Designing an antibody Fv against a cupin domain protein

The target is an (S)-ureidoglycine aminohydrolase cupin domain-containing protein from Alphaproteobacteria, possibly one domain of it.

Target sequence: MVGEPKHRTWNVEDDGEGTYAGLWESTPGEWRIEYDEWEFCHIISGEGTVTHDDGTTLRYGPGDAFVLRPGFRGTWRVDLTTRKHYVIRT

Starting Fv, numbered sequentially along each chain: VH: EVQLVESGAEVKKPGASVKVSCKASGYTLTDYRLHWVRQAPGQRLEWMGWISNKKGKTKYSQKFQDRVTITRDTSASTAYMELSSLRSEDTAIYYCAREVQIEKYDDEPSIISVLDYWGQGTLVTVSS VL: QSALTQPASVSGSPGQSITISCTGTSSDVEYSDDNSWFQQHPGKAPKLMLYDVSNRPSGVSSRFSGSKSGNTASLTISGLQAEDEADYYCSSKHIPKIYVFGGGTKLTVL

Predicted starting complex, target first:
């Protein structure tokens, strides 16, 4: 969407029932996100902003944690290369 | 050795339903996700849905979710895909495929998923 | 509208090498190590030839190799043989999303 963010994923859990967990990385950029899943995010490093379509924003930095829930529609902007741990439930 | 054996070819009229079976041998059906994928003449492979390992939860492609039902009979080691309200464009070969997880030890440890074994395919022809 | 783009056809002579490309967006190929290639002979099930870009399942000839550069994955078949004439499909998957397939490439051995 904006820039050329480069995403990498190192998944370490797939229980066959829709649970995933692992490590994710993105370089700077901005793209649209649309969640039909539940995701816990723990930011290891980096800085950015997650913005809901209603304009509500969450700025994150190292050590922050948040949840994205089913129905979330918005954008993720990475300002500094971001690494996070995640747990996803579908 | 792992095998997925599908039921025989079907000829159906528009508006009918078809139910394709996929019998697994050489592994326990409930240890892996099973996917259904179809291929219409001259078209690319198209994902239809899956059934989860343990609980038998299903997920369907948005294109098909109103018409497809995936089930299984664990005692018969057999999965089923039923497609209703058939149209001529549903003429295709329907495949079941097993998803396996593989451990990867590159710069970071991870697991990946791959469709390693496929059924031989079931031709469903929808014509009036 | 996620789709992987492949050439419709490629051809080669016995003994030559050929390469089939598979191009997607950055998220479909460059950042996915789940890239796989399938061979499909007429009337047969697709057969997994490569997974994780370049890994061969047991029983697949070393004549089949894979690579990735940017948002393009490539399947190379060396020492081309008549039995290699088939359709070839690439695929990718990103969690928790579903599998996406390429349109397929018909390989003709002349």
């Amino acid at each position: 969407m904006v820039g050329e963010p480069k995403h990498r994923t190192w998944n370490v859990e797939d229980d066959g029932e829709g649970t995933y967990a692992g490590l994710w990385e993105s370089t700077p950029g901005e793209w649209r996100i649309e969640y039909d899943e539940w995701e816990f995010c723990h930011i290891i490093s980096g800085e950015g902003t997650v913005t809901h379509d209603d304009g509500t924003t969450l700025r994150y930095g190292p050590g922050d944690a948040f949840v994205l829930r089913p129905g979330f529609r918005g954008t993720w902007r990475v300002d500094l290369t971001t690494r996070k741990h995640y747990v996803i439930r579908t | 050795e792992v095998q997925l054996v599908e039921s025989g070819a079907e000829v159906k009229k528009p508006g009918a339903s078809v139910k394709v079976s996929c019998k697994a041998s050489g592994y326990t059906l409930t240890d892996y996700r099973l996917h259904w994928v179809r291929q219409a003449p001259g078209q690319r492979l198209e994902w239809m849905g899956w059934i989860s390992n343990k609980k038998g939860k299903t997920k369907y492609s948005q294109k098909f979710q109103d018409r497809v039902t995936i089930t299984r009979d664990t005692s018969a080691s057999t999965a089923y895909m039923e497609l209703s309200s058939l149209r001529s464009e549903d003429t295709a070969i329907y495949y079941c495929a097993r998803e396996v997880q593989i451990e990867k030890y590159d710069d970071e440890p991870s697991i990946i998923s791959v469709l390693d074994y496929w059924g031989q395919g079931t031709l469903v022809t929808v014509s009036s | 509208q996620s789709a992987l783009t492949q050439p419709a056809s490629v051809s080669g002579s016995p003994g030559q090498s050929i390469t089939i490309s598979c191009t997607g967006t950055s998220s479909d190929v460059e950042y996915s190590d789940d890239n796989s290639w399938f061979q499909q002979h007429p009337g047969k099930a697709p057969k997994l030839m490569l997974y994780d870009v370049s890994n061969r399942p047991s029983g697949v000839s070393s004549r089949f190799s894979g690579s990735k550069s940017g948002n393009t994955a490539s399947l190379t078949i060396s020492g081309l043989q008549a039995e290699d004439e088939a359709d070839y499909y690439c695929s990718s998957k990103h969690i928790p999303k579903i599998y996406v397939f390429g349109g397929g490439t018909k390989l003709t051995v002349l």

All structures and outcomes here are computed predictions, untested by experiment.

Round 1 puts glutamine in place of VH Asn53 and tryptophan in place of VL Tyr31. The asparagine shares a backbone hydrogen bond with target Gly16, and the tyrosine lies against target Lys6 and His7. Does this pair favour predicted binding or disfavour it?

Result: Neither, it seems, so the starting design remains the running best. VH Gln53 has no lasting contact, and VL Trp31 only grazes target His7. New contacts, including VH Gln101 hydrogen bonding to target Asp14, may offset the losses.

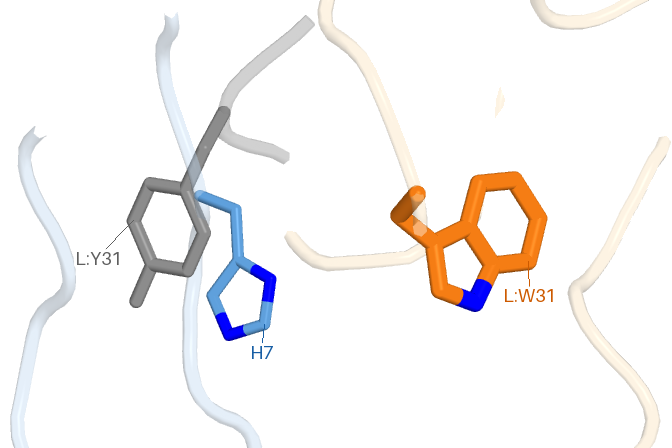
Tryptophan in place of VL Tyr31 near target His7, with the old binder overlaid on the new pose, the old side chain gray, the new one orange and target residues blue. In every panel, a dashed line is a polar contact in that particular model; the text counts only contacts that most of the models share.

Round 2 tries threonine in place of VH Asn53, beside target Gly16, and tyrosine in place of VH Lys55, whose backbone hydrogen bonds to target Glu17. Is this variant predicted to bind worse than the running best?

Result: No, it is about equivalent. The pose shifts, VH Thr53 loses touch, and VH Tyr55 rests on target Gly16 and Glu17. This target loop apparently accepts several arrangements.

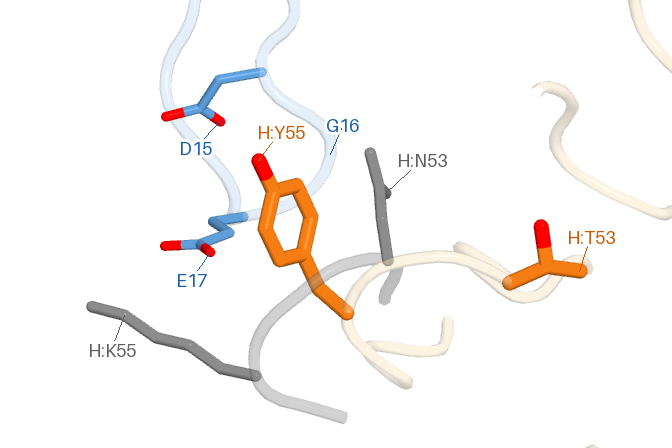
Threonine in place of VH Asn53 and tyrosine in place of VH Lys55, with target Asp15, Gly16 and Glu17.

Round 3 uses glycine in place of VH Arg33 and arginine in place of VH Lys54. The former forms a salt bridge with target Asp14, while the latter's backbone bonds to target Glu17. Can the pair be regarded as beneficial for modelled engagement?

Result: No, it is inconsequential. The salt bridge goes, but VH Ser113 gains a hydrogen bond to target Asp14, perhaps compensating. VH Arg54 keeps the backbone bond, which needs no particular side chain.

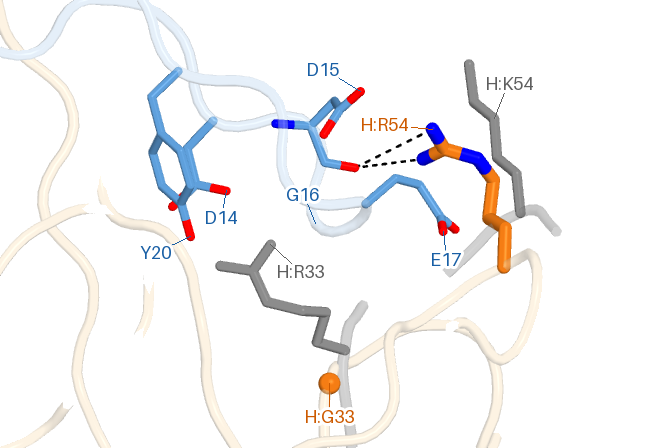
Glycine in place of VH Arg33 and arginine in place of VH Lys54, with target Asp14 to Glu17 and Tyr20.

Round 4 places proline in place of VL Val29, a CDR-L1 residue with no regular target contact. What is the impact on predicted binding strength?

Result: It is essentially unaffected. The proline just brushes target His7. The distant salt bridge from VH Asp107 to target Arg8 disappears, hinting that it matters little here.

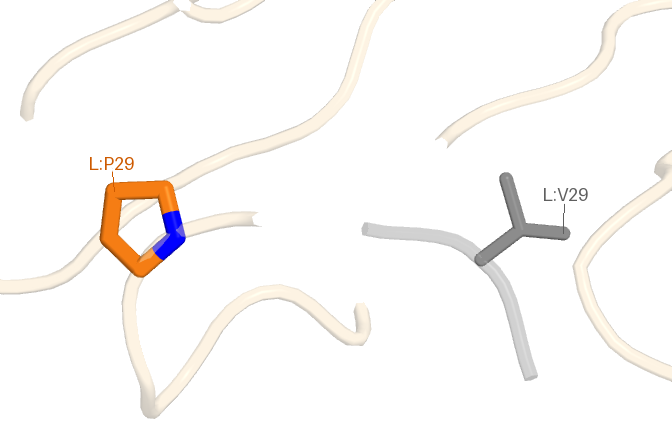
Proline in place of VL Val29, with the old binder overlaid on the new pose and no target residue close enough to draw.

Round 5 tests leucine in place of VL Tyr31, the ring against target Lys6 and His7. Does this disrupt the modelled association?

Result: No, association is unaffected. The leucine makes no sustained contact, suggesting that the ring contributes little in the starting design.

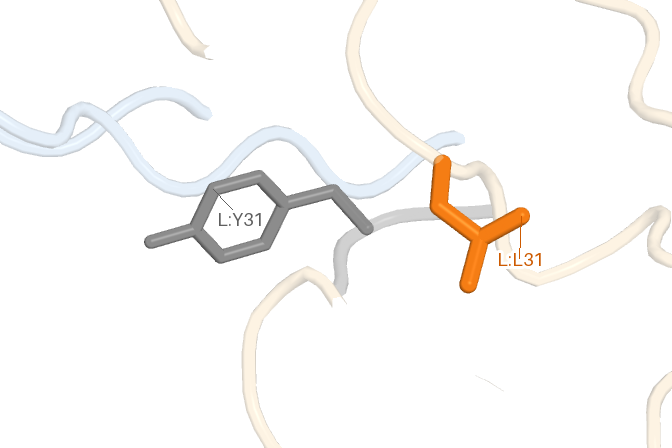
Leucine in place of VL Tyr31, with the old binder overlaid on the new pose and no target residue close enough to draw.

Round 6 introduces phenylalanine in place of VH Ser113, a CDR-H3 residue just within reach of target Asp14. Is this a predicted upgrade?

Result: No, a downgrade, and it is set aside. The variant cannot be placed reliably on the target, so its contacts are uncertain. A bulky, nonpolar ring plausibly fits poorly beside a carboxylate, where serine can offer a hydroxyl.

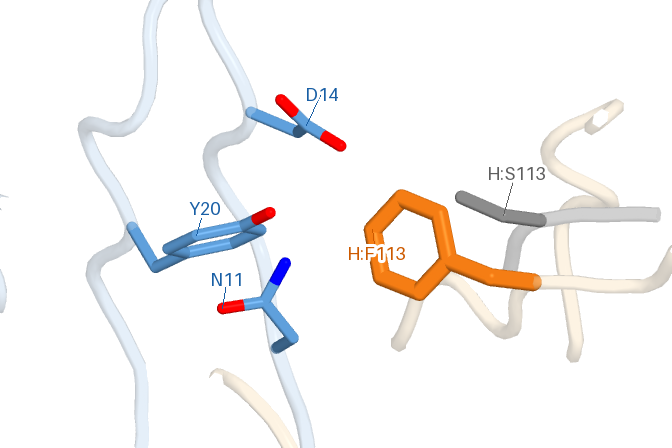
Phenylalanine in place of VH Ser113, with target Asn11, Asp14 and Tyr20.

Round 7 combines lysine in place of VH Ser52 with tryptophan in place of VL Ile95. The serine hydrogen bonds to target Glu17, and the isoleucine nestles among target Asn11, Tyr20 and Tyr86. Do these substitutions favour computed binding or disfavour it?

Result: Neither, apparently. In a shifted pose, VH Lys52 meets target Gly16 without pairing with Glu17, and VL Trp95 lies against target Tyr20 and Ile88. The larger residues seem merely to exchange contacts.

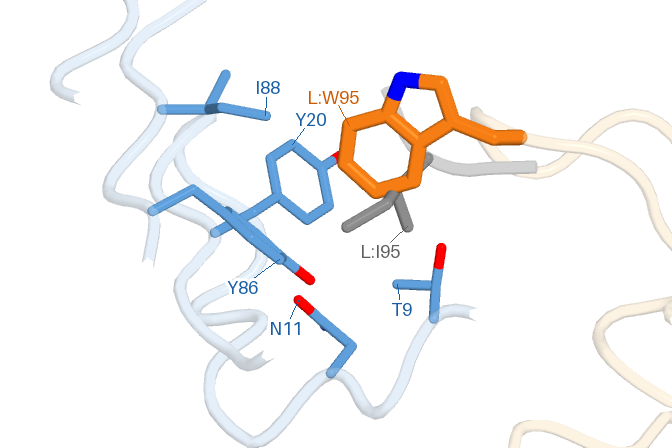
Tryptophan in place of VL Ile95, with target Thr9, Asn11, Tyr20, Tyr86 and Ile88.

Round 8 takes tryptophan in place of VL Tyr31 on its own, again changing the residue against target Lys6 and His7. Is this variant expected to bind worse than the running best?

Result: No, it is comparable. The tryptophan only skims target His7, so the larger ring seems to find no extra surface to cover.

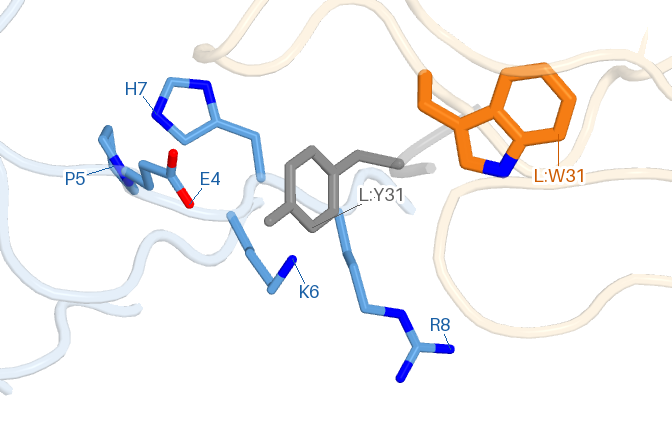
Tryptophan in place of VL Tyr31, with target Glu4 to Arg8.

Round 9 puts threonine in place of VH Asp107, the salt bridge partner of target Arg8. Is this beneficial for predicted engagement?

Result: No, it makes little difference, and the starting design still stands. The threonine holds no target contact. Exposed salt bridges often gain little over contact with water, which may explain the tolerance.

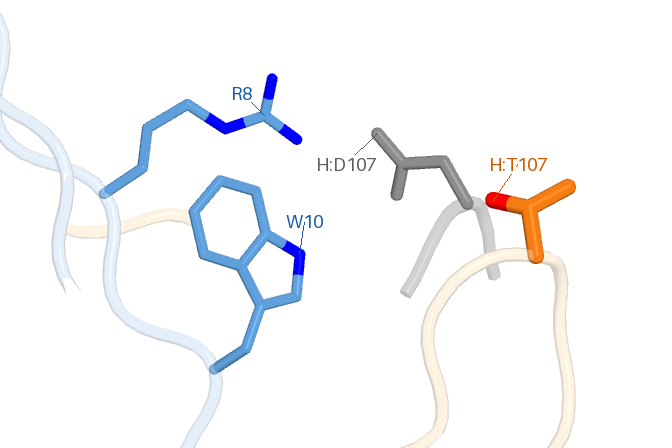
Threonine in place of VH Asp107, with target Arg8 and Trp10.

Round 10 pairs glycine in place of VH Ser52, which bonds to target Glu17, with phenylalanine in place of VH Glu108. The glutamate lies against target Trp10 and Leu23 and forms a salt bridge with Arg83. What happens to predicted binding strength?

Result: It increases, and both substitutions enter the running best. VH Phe108 covers all three target residues, and a ring probably suits this largely hydrophobic patch better than a charge. VH Gly52 hardly touches the target but may make room, since VH Trp50 now meets target Glu17 and the backbones of VH Gly56 and Lys57 bond to it. Neither substitution is tested alone, so the credit cannot be divided.

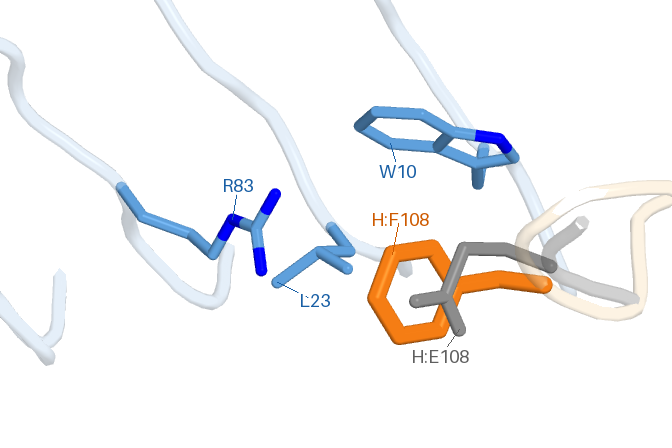
Phenylalanine in place of VH Glu108, with target Trp10, Leu23 and Arg83.

Round 11 tries proline in place of VH Asn53, whose backbone now hydrogen bonds to both target Gly16 and Glu17. Does this disrupt the modelled association?

Result: No, association is strongly promoted, and the proline joins the running best. It gives up those bonds and sits against both target residues. Since glutamine and threonine brought no gain in earlier pairs, proline's rigidity may be what helps, holding CDR-H2 in a fitting shape. Elsewhere, VH Ser113 bonds to target Asp14 as the salt bridge from VH Arg33 lapses, and VL Glu30 pairs with target Lys6.

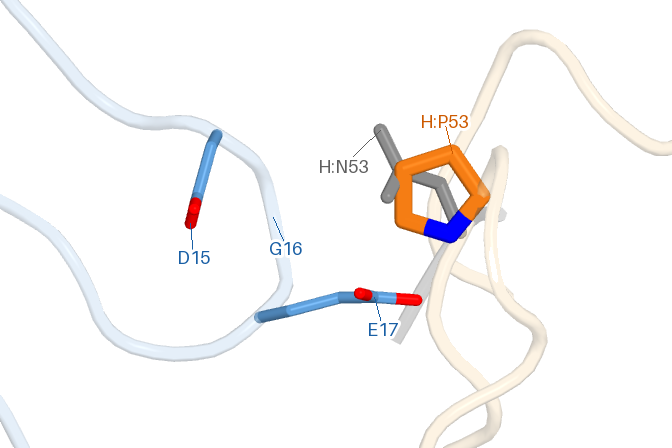
Proline in place of VH Asn53, with target Asp15, Gly16 and Glu17.

Round 12 uses histidine in place of VL Tyr31, which now hydrogen bonds to the backbone of target Pro5 as well as touching Lys6 and His7. Is this a predicted upgrade?

Result: No, a downgrade, so tyrosine stays. The histidine exchanges those contacts for a bond from its backbone to target Thr9, and VL Ile95 leaves target Tyr86. The position tolerated change earlier, so tyrosine may matter only once its hydroxyl can reach target Pro5.

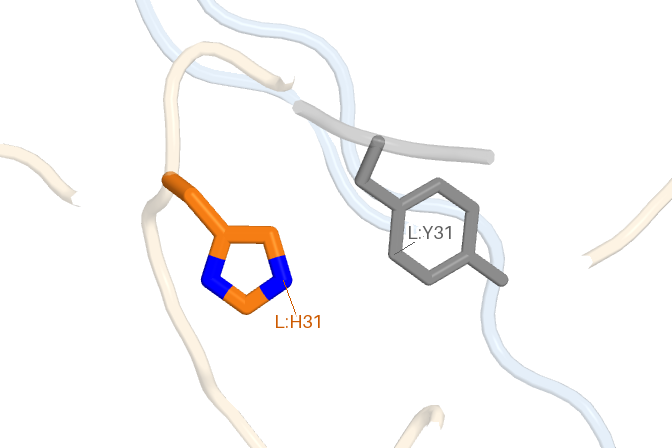
Histidine in place of VL Tyr31, with the old binder overlaid on the new pose and no target residue close enough to draw.

Round 13 returns to proline in place of VL Val29, which still has no regular target contact. Does it favour predicted binding or disfavour it in this background?

Result: It disfavours it, and valine is kept. The proline again brushes target His7, but VL Glu30 loses target Lys6 and VL Tyr31 loses its bond to target Pro5. Proline may distort CDR-L1, which appears to cost more now that the loop is better engaged.

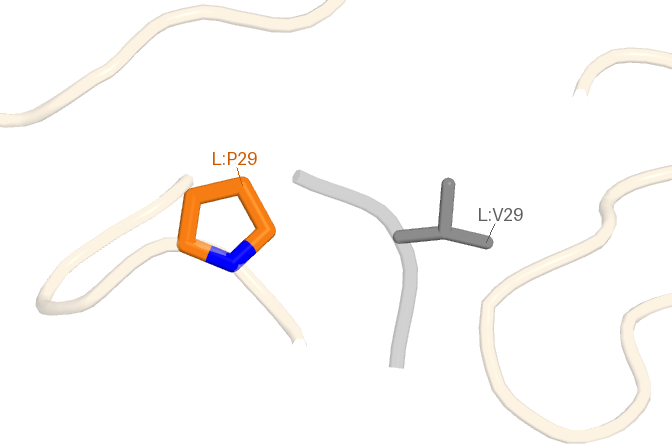
Proline in place of VL Val29, with the old binder overlaid on the new pose and no target residue close enough to draw.

Round 14 combines leucine in place of VH Ile111 with histidine in place of VL Tyr31. The isoleucine shares a backbone hydrogen bond with target Asn11 and touches Val12 and Glu13, while the tyrosine engages target Pro5 to His7. Is this variant predicted to bind worse than the running best?

Result: Yes, much worse, and it is dropped. VH Leu111 keeps the backbone bond but loses target Glu13, and VL His31 retains only target His7. The decline exceeds that with histidine alone, suggesting that isoleucine's beta-branched shape suits this strand, though leucine is not tested separately.

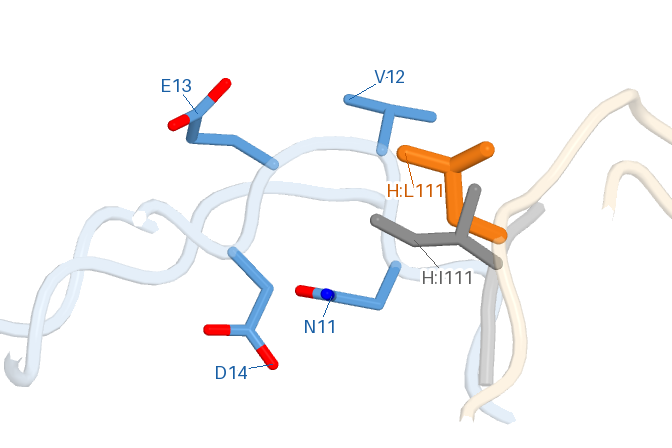
Leucine in place of VH Ile111, with target Asn11 to Asp14.

Round 15 tests isoleucine in place of VH Phe108, the ring on target Trp10, Leu23 and Arg83. Can this be regarded as beneficial for computed engagement?

Result: No, it is detrimental, so phenylalanine remains. Isoleucine reaches target Trp10 and Leu23 but misses Arg83, and VH Asp106 loses its bonds to target Arg8 and Trp10. Hydrophobicity alone seems insufficient, perhaps because a flat ring can also lie along the arginine.

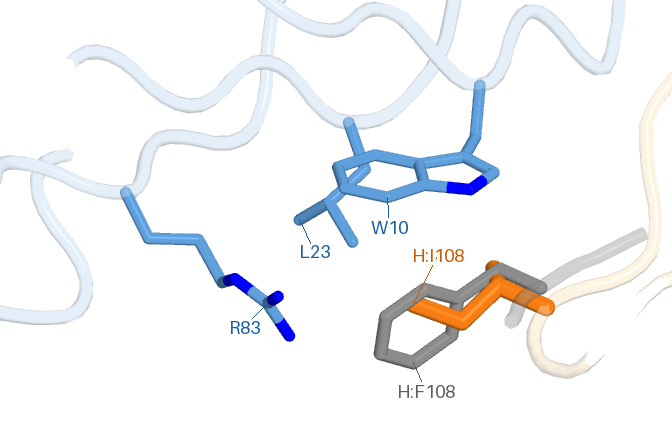
Isoleucine in place of VH Phe108, with target Trp10, Leu23 and Arg83.

Round 16 puts glutamine in place of VH Arg33, now bonded to the backbone of target Gly16, and glycine in place of VH Pro109, which lightly touches target Trp10 and Val12. What is the impact on predicted binding strength?

Result: It decreases, and neither substitution is kept. Glutamine preserves the contacts with target Gly16, but VH Asp106 and Asp107 both lose target Arg8. Glycine may loosen CDR-H3, although the pairing leaves the cause unresolved.

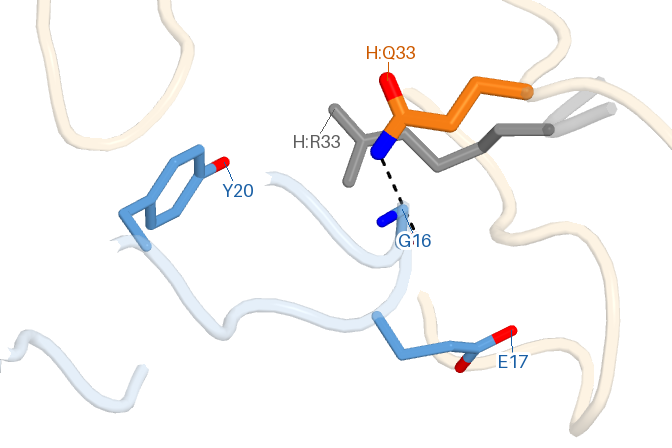
Glutamine in place of VH Arg33, with target Gly16, Glu17 and Tyr20.

The best design overall comes from round 11 and carries VH Gly52, Pro53 and Phe108. It is predicted to bind far better than the start, with moderate confidence in the modelled interface.

Final Fv: VH: EVQLVESGAEVKKPGASVKVSCKASGYTLTDYRLHWVRQAPGQRLEWMGWIGPKKGKTKYSQKFQDRVTITRDTSASTAYMELSSLRSEDTAIYYCAREVQIEKYDDFPSIISVLDYWGQGTLVTVSS VL: QSALTQPASVSGSPGQSITISCTGTSSDVEYSDDNSWFQQHPGKAPKLMLYDVSNRPSGVSSRFSGSKSGNTASLTISGLQAEDEADYYCSSKHIPKIYVFGGGTKLTVL

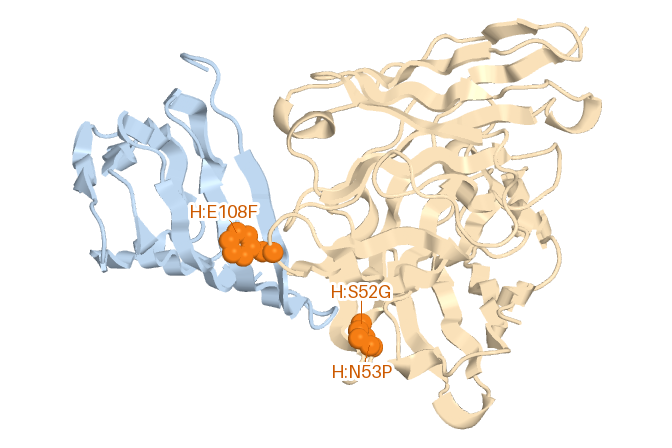
The whole final complex, with the target pale blue, the binder pale orange and side chains that differ from the start as orange spheres.

For this target, the predictions favour an aromatic ring at VH 108 across target Trp10, Leu23 and Arg83, and glycine then proline at VH 52 and 53, where CDR-H2 meets target Gly16 and Glu17. They favour keeping VH Ile111 along target Asn11 to Glu13, a small polar VH Ser113 beside target Asp14, and VL Tyr31 at target Pro5 to His7. VL Ile95 and Pro96 supply nonpolar contact around target Tyr20, while acidic VL Glu30 faces target Lys6 and VH Asp106 and Asp107 face target Arg8, though individual salt bridges can be dispensable.

The predictions disfavour a bulky ring at VH 113 and, in the improved design, isoleucine at VH 108, histidine at VL 31 (especially with leucine at VH 111), proline at VL 29, and glutamine at VH 33 together with glycine at VH 109.